Client: What are the target and the starting design?

Consultant: The target is a putative two-component response regulator from Azospirillum, possibly only one domain of it. The binder is a nanobody. Residues are numbered sequentially along each chain, not by an antibody scheme.

Target: MDMTLYELRAKPVTVSATILLVDDDPDFRGMARIAFTRAGYAVHEAENGNTALAILASRTVDLVVTDIIMPEADGYEVILRLKEQPSRPPLIAVTGGSLRLRMELPGMARLLGADAAFEKPVDLSALLAEAGRLIAARKGDAAG
Starting nanobody: EVQLVESGGGLVQAGGSLRLSCVASGINITYNIMAWYRQPPGNERDWVASIYGELTEYADSVKGRFTVSRDNAKNTLYLQMNSLEPEDTATYYCWDLRNDIWGQGTLVTVSS

The two are predicted to dock like this:
């Protein structure tokens, strides 16, 4: 056992999980990326559906955070790809506009395949907490 | 200016069928998350069905009897209601998530 302080500092930090952030808003995407990175996650960003689908095809992703209100078919195509996967990562849906009446209905969760939803402007602390909970539950590491 | 206009409501006997329409203007509904809600007399607005592209979901109380669909060429959302029951009596509203707007509603009365 000859690990030294230098050797510990030189070793790559093992990230806990990989996040895919999908949102065409560079301000929210940037703030969320910084928050997840500071919490120790690896983060891939996608500003559109094509980039998101390419990342999902080429990388292991432990959680998807996606804006469901994006231009054209972008949000829809990501949702479809995730619903077709037998072992899809958990999904957090983000939305602008009012959720005041019915966004928490079981039908919306089933429609999207979403495990949680947040209304913009997003409470980043709450987002991080829910992300951690969902990733831990999927890996079977929950202590109960 | 975004507008949703429902139509097709009316009086129908139990066991009957109706088709509701929701014509959208000012938006392209093809990739919007949209829903039907209903408000029974003296009650709160309850979720009925949702659509997102080709994906659909239904409240348990209407599953198997109601079908939500969309005609992209007409920019119109439909609700086909079959095997109607008196408890289906309500004002039916369509809703668009992107703009958080509702139509004016169309009344459906199901008589025994």
């Amino acid at each position: 056992m000859d690990m030294t302080l230098y050797e510990l500092r030189a070793k790559p930090v093992t990230v806990s999980a990989t996040i895919l952030l999908v949102d065409d808003d560079p301000d929210f995407r940037g703030m969320a990326r910084i928050a997840f990175t500071r919490a120790g996650y690896a983060v891939h960003e996608a500003e559109n559906g094509n980039t998101a689908l390419a990342i999902l095809a080429s990388r292991t992703v432990d959680l998807v955070v996606t804006d469901i209100i994006m231009p054209e078919a972008d949000g829809y195509e990501v949702i479809l790809r995730l619903k077709e996967q037998p072992s899809r990562p958990p999904l957090i849906a983000v939305t602008g506009g009012s959720l005041r009446l019915r966004m928490e209905l079981p039908g919306m969760a089933r429609l999207l395949g979403a495990d949680a939803a947040f209304e913009k402007p997003v409470d980043l602390s709450a987002l991080l907490a829910e992300a951690g909970r969902l990733i831990a539950a999927r890996k079977g590491d929950a202590a109960g | 200016e975004v507008q949703l206009v429902e139509s097709g409501g009316g009086l129908v006997q139990a066991g009957g069928s109706l088709r509701l329409s929701c014509v959208a203007s000012g938006i392209n509904i093809t990739y919007n998350i949209m829903a039907w809600y209903r408000q029974p007399p003296g009650n709160e607005r309850d979720w009925v069905a949702s659509i997102y592209g080709e994906l659909t979901e239904y409240a348990d109380s209407v599953k198997g009897r109601f079908t939500v669909s969309r005609d992209n060429a007409k920019n119109t959302l439909y609700l086909q209601m079959n095997s109607l029951e008196p408890e289906d009596t309500a004002t039916y509203y369509c809703w668009d998530l992107r703009n958080d707007i509702w139509g004016q509603g169309t009344l459906v009365t199901v008589s025994s």

Client: How does the nanobody sit?

Consultant: In the model, CDR2 does most of the work, lying against two target helices. Binder Tyr52 packs on target Tyr76, Ile79, Leu111 and Leu112, and its side chain hydrogen-bonds to the backbone of Gly75 and Tyr76. Binder Leu55 packs on target Tyr76, Leu80 and Lys83, while binder Glu57 forms a salt bridge with target Arg110. From CDR1, Tyr31 meets target Glu72, Ala73 and Tyr76, and Ile33 meets target Met108. From CDR3, Leu97 and Arg98 reach the loop at target Ile68 to Met70. Structures and binding effects alike are a prediction model's presumably reasonable guesses, not measurements.

Client: The first step makes three changes: Tyr31 to Gly, Ile33 to Leu and Asp100 to Ile. What happens?

Consultant: Predicted binding is sharply reduced, so the starting design remains the parent. The model no longer places the binder reliably, which leaves no new contacts to compare. Gly31 has no side chain to replace the aromatic ring that covered target Glu72, Ala73 and Tyr76, a likely part of the loss. Asp100 had only a marginal contact with target Ser98. The three effects can't be separated.

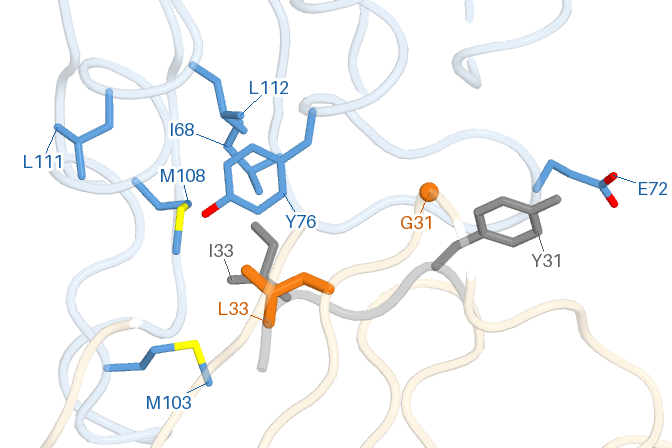
Tyr31 to Gly and Ile33 to Leu near target Glu72, Tyr76, Met108 and Leu111, with the old side chains gray, the new ones orange and the target blue. Only one of the repeated predictions is pictured each time, with dashes for its possible hydrogen bonds; only those that persist from model to model count as bonds in the text.

Client: Next, Tyr52 to Trp, Glu57 to Ala and Leu97 to Ala, again on the starting design?

Consultant: Predicted binding is sharply reduced, and the parent stands. The binder again has no dependable placement. Ala57 cannot form the salt bridge to target Arg110, and Trp52 is bulkier than the Tyr that fitted between the target's helices. Ala97 also gives up bulk that lay on target Ile68 and Ile69. Any of these may contribute.

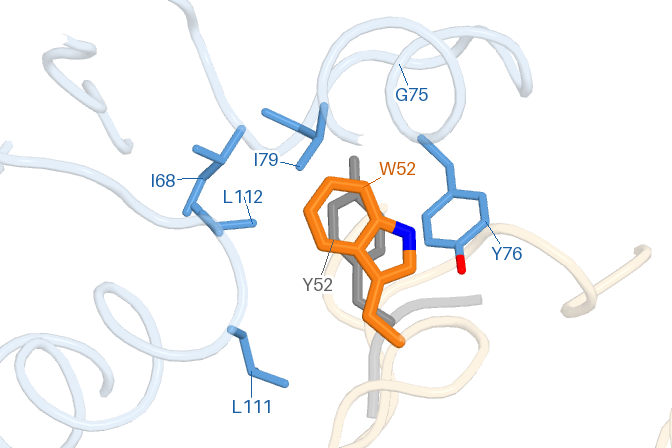
Tyr52 to Trp near target Gly75, Tyr76, Ile79, Leu111 and Leu112.

Client: What about Tyr31 to Met, Ser50 to Trp and Arg98 to Met?

Consultant: This step also leaves predicted binding sharply reduced, with no trustworthy pose, and the parent is kept. Arg98 packed on target Ile69 and hydrogen-bonded through its side chain to the backbone of target Met70. Met98 cannot make that bond, which may matter. Trp50 puts a large ring where Ser only grazed target Leu111, so crowding is another candidate.

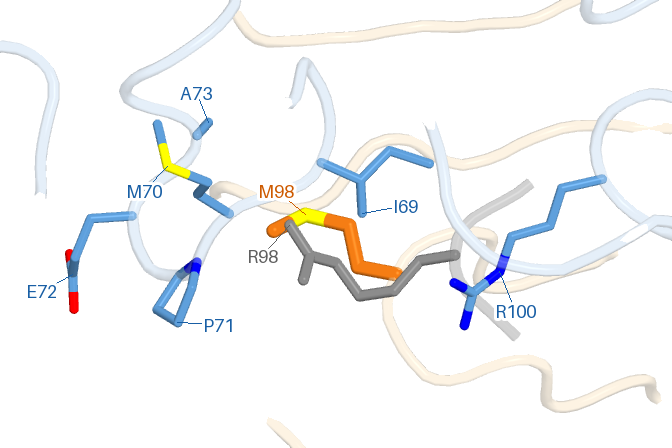
Arg98 to Met near target Ile69, Met70, Glu72 and Ala73.

Client: Then Leu55 to Asp with Glu57 to Val?

Consultant: Predicted binding falls sharply, and the parent is unchanged. Leu55 was a greasy contact for target Tyr76, Leu80 and the Lys83 side chain; Asp55 brings a charge there instead. Val57 removes the charge that paired with target Arg110. The likely problem is polarity reversed at both sites, though the model offers no reliable new pose to check it.

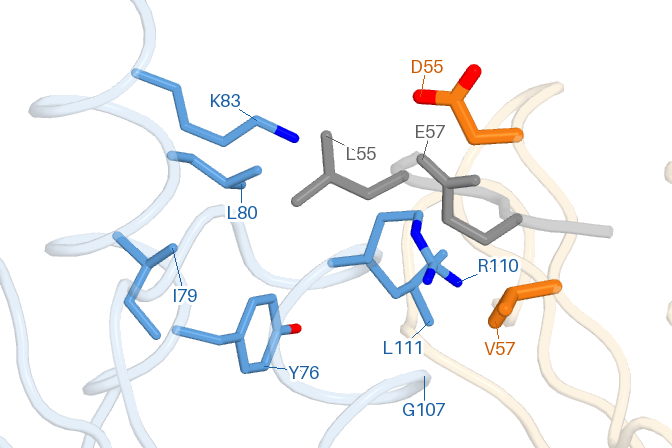
Leu55 to Asp and Glu57 to Val near target Tyr76, Leu80, Lys83 and Arg110.

Client: And Tyr52 to Arg with Leu55 to Ser?

Consultant: Sharply reduced predicted binding once more, so the parent carries on. Arg52 would set a positive charge among target Ile79, Leu111 and Leu112, where an aromatic ring had packed. Ser55 is smaller and more polar than Leu. Both changes probably weaken the greasy part of CDR2, but their shares are unknown and the pose is lost.

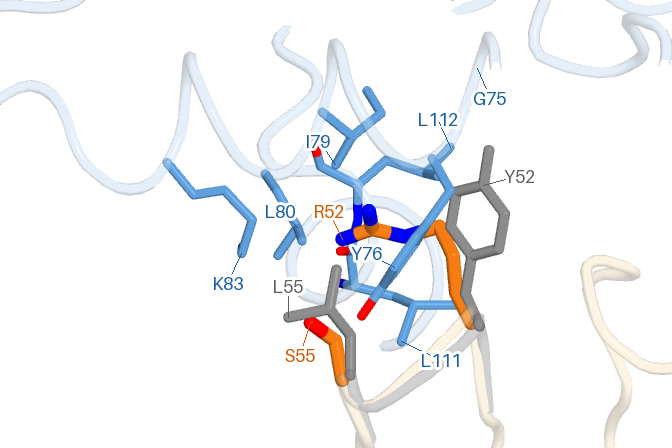
Tyr52 to Arg and Leu55 to Ser, laid onto the earlier design's pose, near target Tyr76, Ile79, Leu80 and Leu111.

Client: Suppose position 57 stays acidic: Tyr52 to Trp with Glu57 to Asp?

Consultant: Predicted binding is still sharply reduced, and the parent does not change. Asp57 keeps the negative charge but is shorter than Glu, so it may not reach target Arg110 as well. Trp52 again replaces the Tyr that both packed and hydrogen-bonded. With no confident placement, the model doesn't say which change costs more.

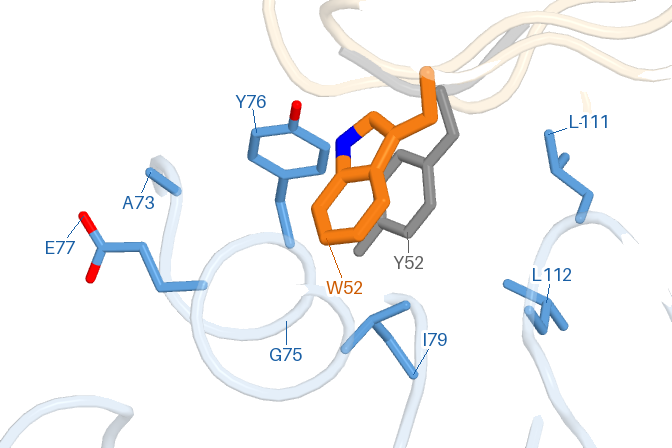
Tyr52 to Trp, laid onto the earlier design's pose, near target Gly75, Tyr76, Ile79 and Leu112.

Client: Now Tyr31 to Trp, Ile33 to Leu and Ser50 to Gly?

Consultant: Predicted binding is improved, and all three changes enter the parent. Trp31 keeps the contacts with target Glu72, Ala73 and Tyr76, while Leu33 adds target Leu111 and Leu112 to Met108. Gly50 still only grazes Leu111. Binder Tyr52 gains a hydrogen bond to the backbone of target Ile68, though Leu55 loses target Leu80. The wider greasy contact at 33 is a plausible reason, but the changes came together.

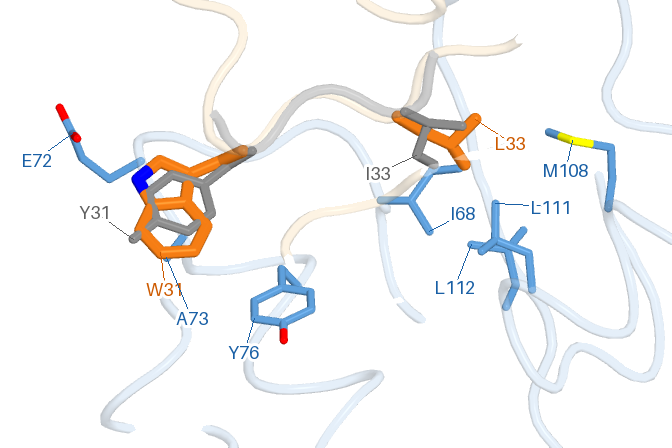
Tyr31 to Trp and Ile33 to Leu near target Glu72, Tyr76, Met108, Leu111 and Leu112.

Client: On that new parent, Glu57 to Pro and Leu97 to Val?

Consultant: Predicted binding is sharply reduced, and the parent is retained. Pro57 has no charge to pair with target Arg110, probably a serious loss. Val97 is a milder change, still greasy but smaller than the Leu that met target Ile68 and Ile69. The pose is unreliable, so Val97 can be neither blamed nor cleared.

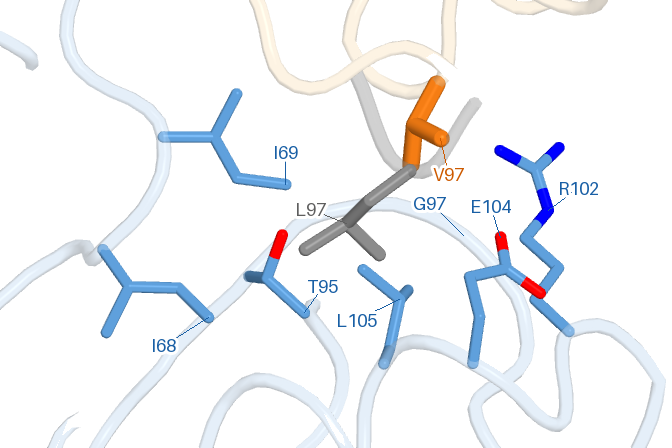
Leu97 to Val near target Ile68, Ile69 and Leu105.

Client: Leu33 to Tyr, Leu55 to Ile and Arg98 to Leu?

Consultant: Predicted binding drops sharply; the parent holds. Leu98 cannot replace the side-chain hydrogen bond from Arg98 to the target's Met70 backbone. Tyr33 brings a larger, more polar side chain to the greasy spot by target Met108, Leu111 and Leu112. Ile55 is the gentlest swap, yet without a settled pose its own effect stays hidden.

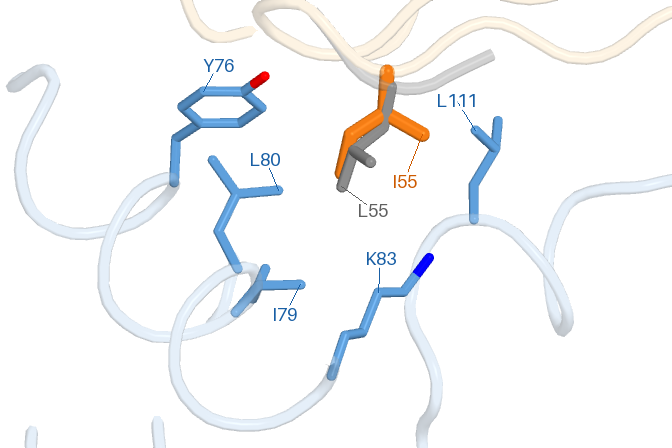
Leu55 to Ile near target Tyr76, Leu80, Lys83 and Leu111.

Client: Leu33 to Phe, Gly50 to Gln and Glu57 to Pro?

Consultant: Again predicted binding is sharply reduced and the parent stays. Losing the acid at 57 opposite target Arg110 is a likely contributor, as in the earlier Pro57 step. Phe33 and Gln50 are both bulkier than what they replace near target Leu111, so crowding is possible too. No confident pose separates them.

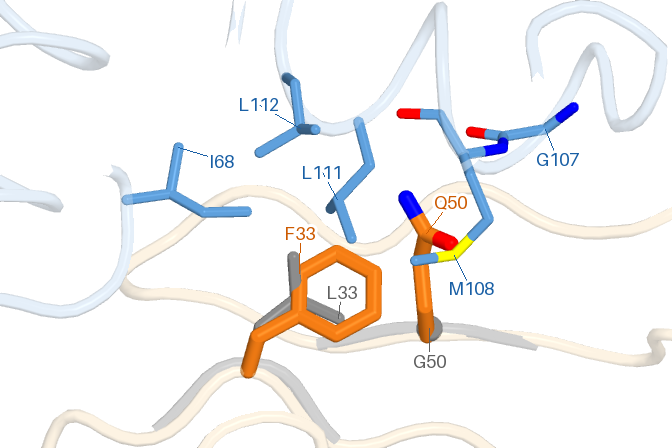
Leu33 to Phe and Gly50 to Gln, laid onto the earlier design's pose, near target Met108, Leu111 and Leu112.

Client: Ile51 to Val with Leu97 to Ala?

Consultant: Predicted binding is improved, and both changes join the parent. The contacts don't explain why. Val51 grazes target Leu111 just as Ile51 did. Ala97 gives up packing on target Ile68 and keeps only a light touch on Ile69, and binder Leu33 now touches Leu111 only lightly. Perhaps the smaller side chains relieve crowding, but that is a guess.

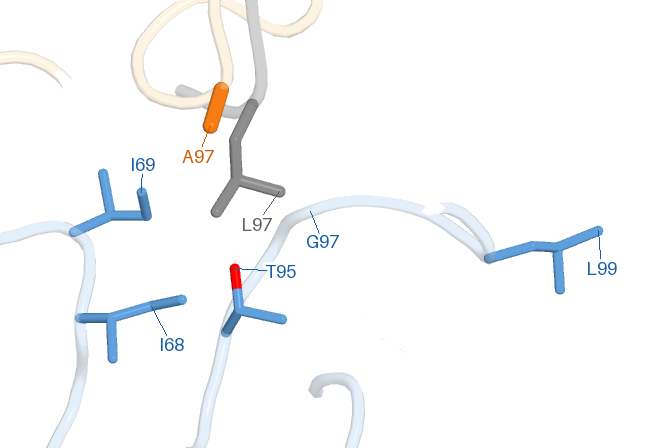
Leu97 to Ala near target Ile68, Ile69 and Leu99.

Client: With those in place, Trp31 to Tyr and Leu33 to Ile?

Consultant: Predicted binding is essentially unchanged, so the parent is not replaced. Tyr31 still packs on target Ala73 and Tyr76 but leaves Glu72. Ile33 packs on target Ile68 and Leu112. Elsewhere, binder Leu55 regains target Leu80, while Tyr52 loses its bond to the Ile68 backbone and its packing on Gly75. These gains and losses may roughly cancel.

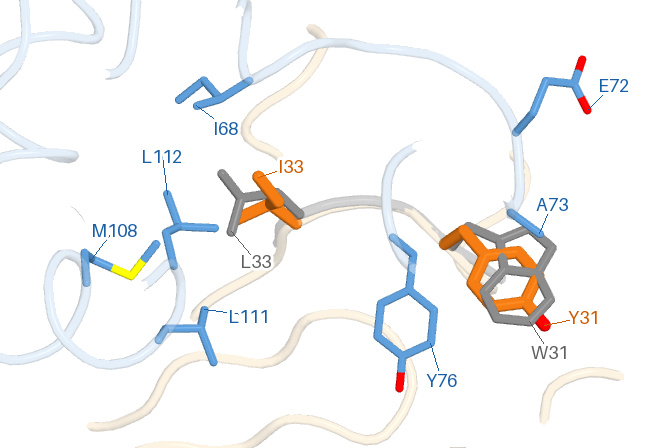
Trp31 to Tyr and Leu33 to Ile near target Glu72, Ala73, Tyr76, Ile68 and Leu112.

Client: Leu33 to Ile, Tyr52 to Gly and Tyr58 to Phe?

Consultant: Predicted binding is sharply reduced, and the parent remains. Gly52 strips away a side chain that packed on five target residues and hydrogen-bonded to the backbone of Ile68 and Tyr76, so it is the likeliest culprit. Phe58 is harder to judge: Tyr58 held target Arg110 through its own backbone, which Phe also has. The pose is not dependable.

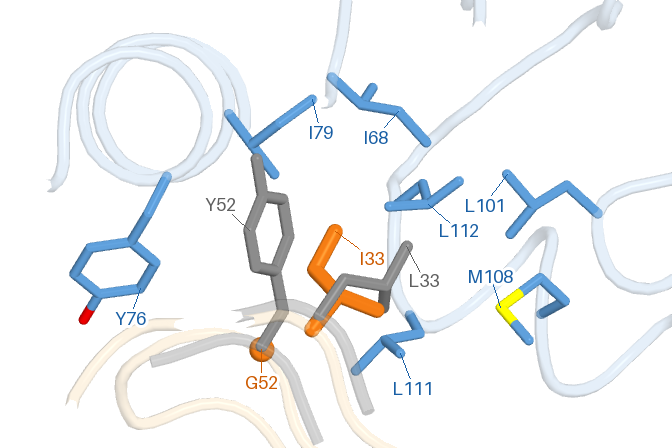
Leu33 to Ile and Tyr52 to Gly, laid onto the earlier design's pose, near target Ile68, Tyr76, Ile79 and Leu111.

Client: Tyr52 to Leu with Glu57 to Trp?

Consultant: This gives sharply reduced predicted binding, leaving the parent as it was. Leu52 is greasy but cannot hydrogen-bond through its side chain, and Trp57 loses the charge facing target Arg110. Both losses probably count. The model finds no reliable pose, so the split between them is open.

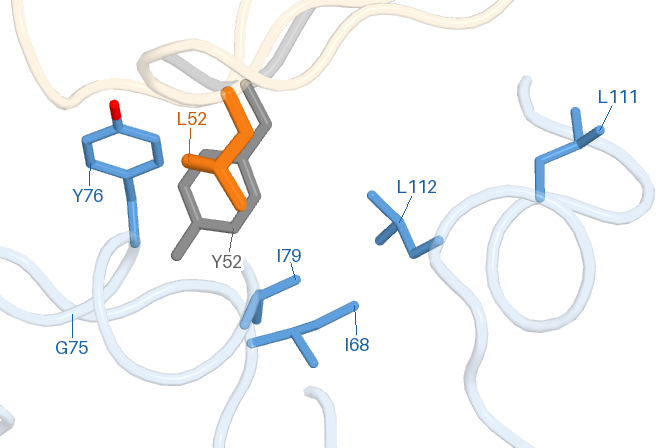
Tyr52 to Leu near target Ile68, Gly75, Tyr76, Ile79 and Leu111.

Client: Tyr52 to His and Thr56 to Ile?

Consultant: Predicted binding is sharply reduced, though here the new contacts can be read; the parent stays. His52 still packs on target Tyr76, Leu111 and Leu112, but swaps its bonds to the Ile68 and Tyr76 backbone for one to Leu111. Ile56 grazes Leu111 as Thr did. Binder Trp31 leaves target Ala73, Leu55 leaves Tyr76, and Tyr58 loses its backbone bond to Arg110. His52, smaller than Tyr, probably fills the site less well.

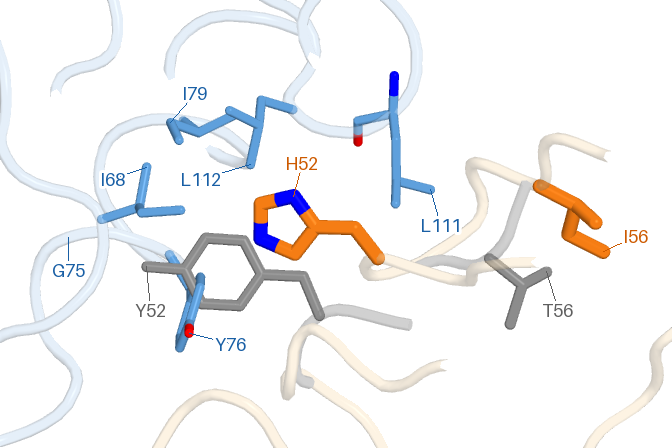
Tyr52 to His and Thr56 to Ile near target Ile68, Tyr76, Ile79, Leu111 and Leu112.

Client: Leu33 to Arg, Leu55 to Pro and Tyr58 to His?

Consultant: Predicted binding is sharply reduced, and the parent persists. Arg33 would place a charge beside target Ile68, Met108 and Leu112, a poor match for greasy neighbours. Pro55 also replaces the Leu that packed on target Tyr76 and Lys83. His58's share is unclear, and no pose is reliable.

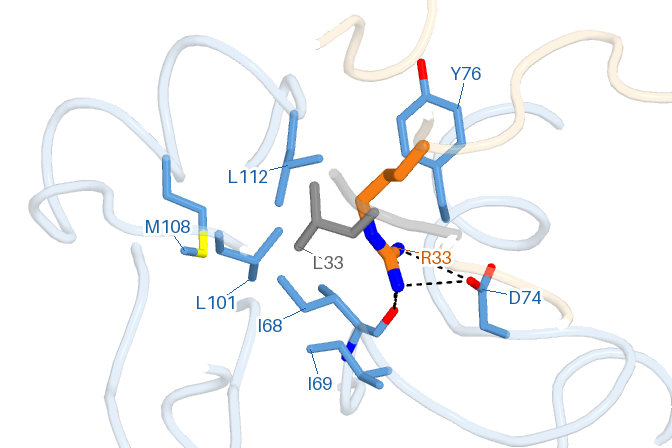
Leu33 to Arg near target Ile68, Met108 and Leu112.

Client: Trp31 to Tyr with Tyr52 to Leu?

Consultant: Predicted binding is reduced, less drastically than in many steps, and the parent is kept. Tyr31 holds target Ala73 and Tyr76 but not Glu72. Leu52 keeps Tyr76, Ile79 and Leu111, yet loses Gly75, Leu112 and both hydrogen bonds. Since Tyr31 appeared in the step with no net change, Leu52 is the likelier cause, though not proven.

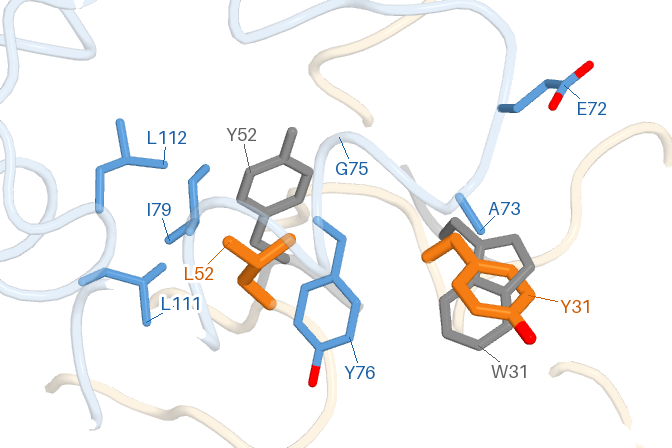
Trp31 to Tyr and Tyr52 to Leu near target Glu72, Ala73, Tyr76 and Leu112.

Client: The same pair, plus Ala97 to Val?

Consultant: Predicted binding is again reduced, and the parent is not displaced. Leu52 now packs only on target Tyr76 and Leu111, and Tyr31 only on Ala73. Val97 grazes target Ile69 and Leu101, while binder Arg98 loses its bond to the Met70 backbone. Binder Trp47 gains target Glu104 and Leu55 gains Leu80, but the missing hydrogen bonds probably outweigh that.

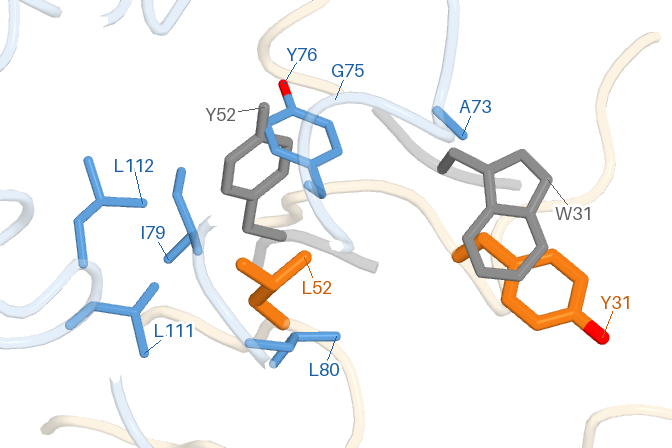
Trp31 to Tyr and Tyr52 to Leu, in the variant that also carries Ala97 to Val, near target Ala73, Tyr76, Ile79 and Leu111.

Client: Which design is best overall?

Consultant: The parent from the Ile51 to Val and Leu97 to Ala step. It carries Trp31, Leu33, Gly50, Val51 and Ala97, and its predicted binding is much improved over the start, with moderate confidence in the interface.

Final nanobody: EVQLVESGGGLVQAGGSLRLSCVASGINITWNLMAWYRQPPGNERDWVAGVYGELTEYADSVKGRFTVSRDNAKNTLYLQMNSLEPEDTATYYCWDARNDIWGQGTLVTVSS

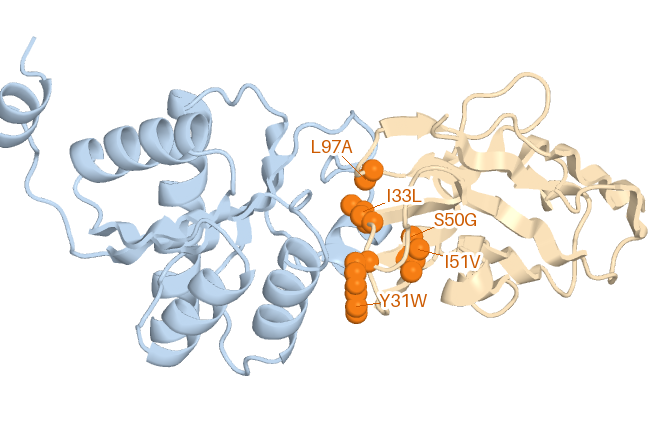
The whole final complex, with the target pale blue, the binder pale orange and the changed side chains as orange spheres.

Client: So what does this target want from a binder?

Consultant: The predictions favor keeping Tyr at binder position 52, where it packs between the target's helices and hydrogen-bonds to backbone; Trp, Arg, Gly, His and Leu all came with reduced predicted binding. They favor Glu57 opposite target Arg110, since every replacement, even Asp, accompanied a sharp drop. Leu55 suits the greasy patch by target Tyr76, and Arg98 suits the loop at Ile69 and Met70. Those three positions were always changed alongside others, so their individual weight is uncertain.

Position 31 favors a large aromatic, Trp or perhaps Tyr, over Gly or Met. Position 33 favors a mid-sized greasy side chain such as Leu, with Ile tolerated in one step; Tyr, Phe and Arg appeared only in failing combinations. Small residues at 50 and 97 sit in the best design, though neither was tested alone. What to avoid is charge in the greasy patches, lost hydrogen bonds at 52, and anything but Glu facing target Arg110.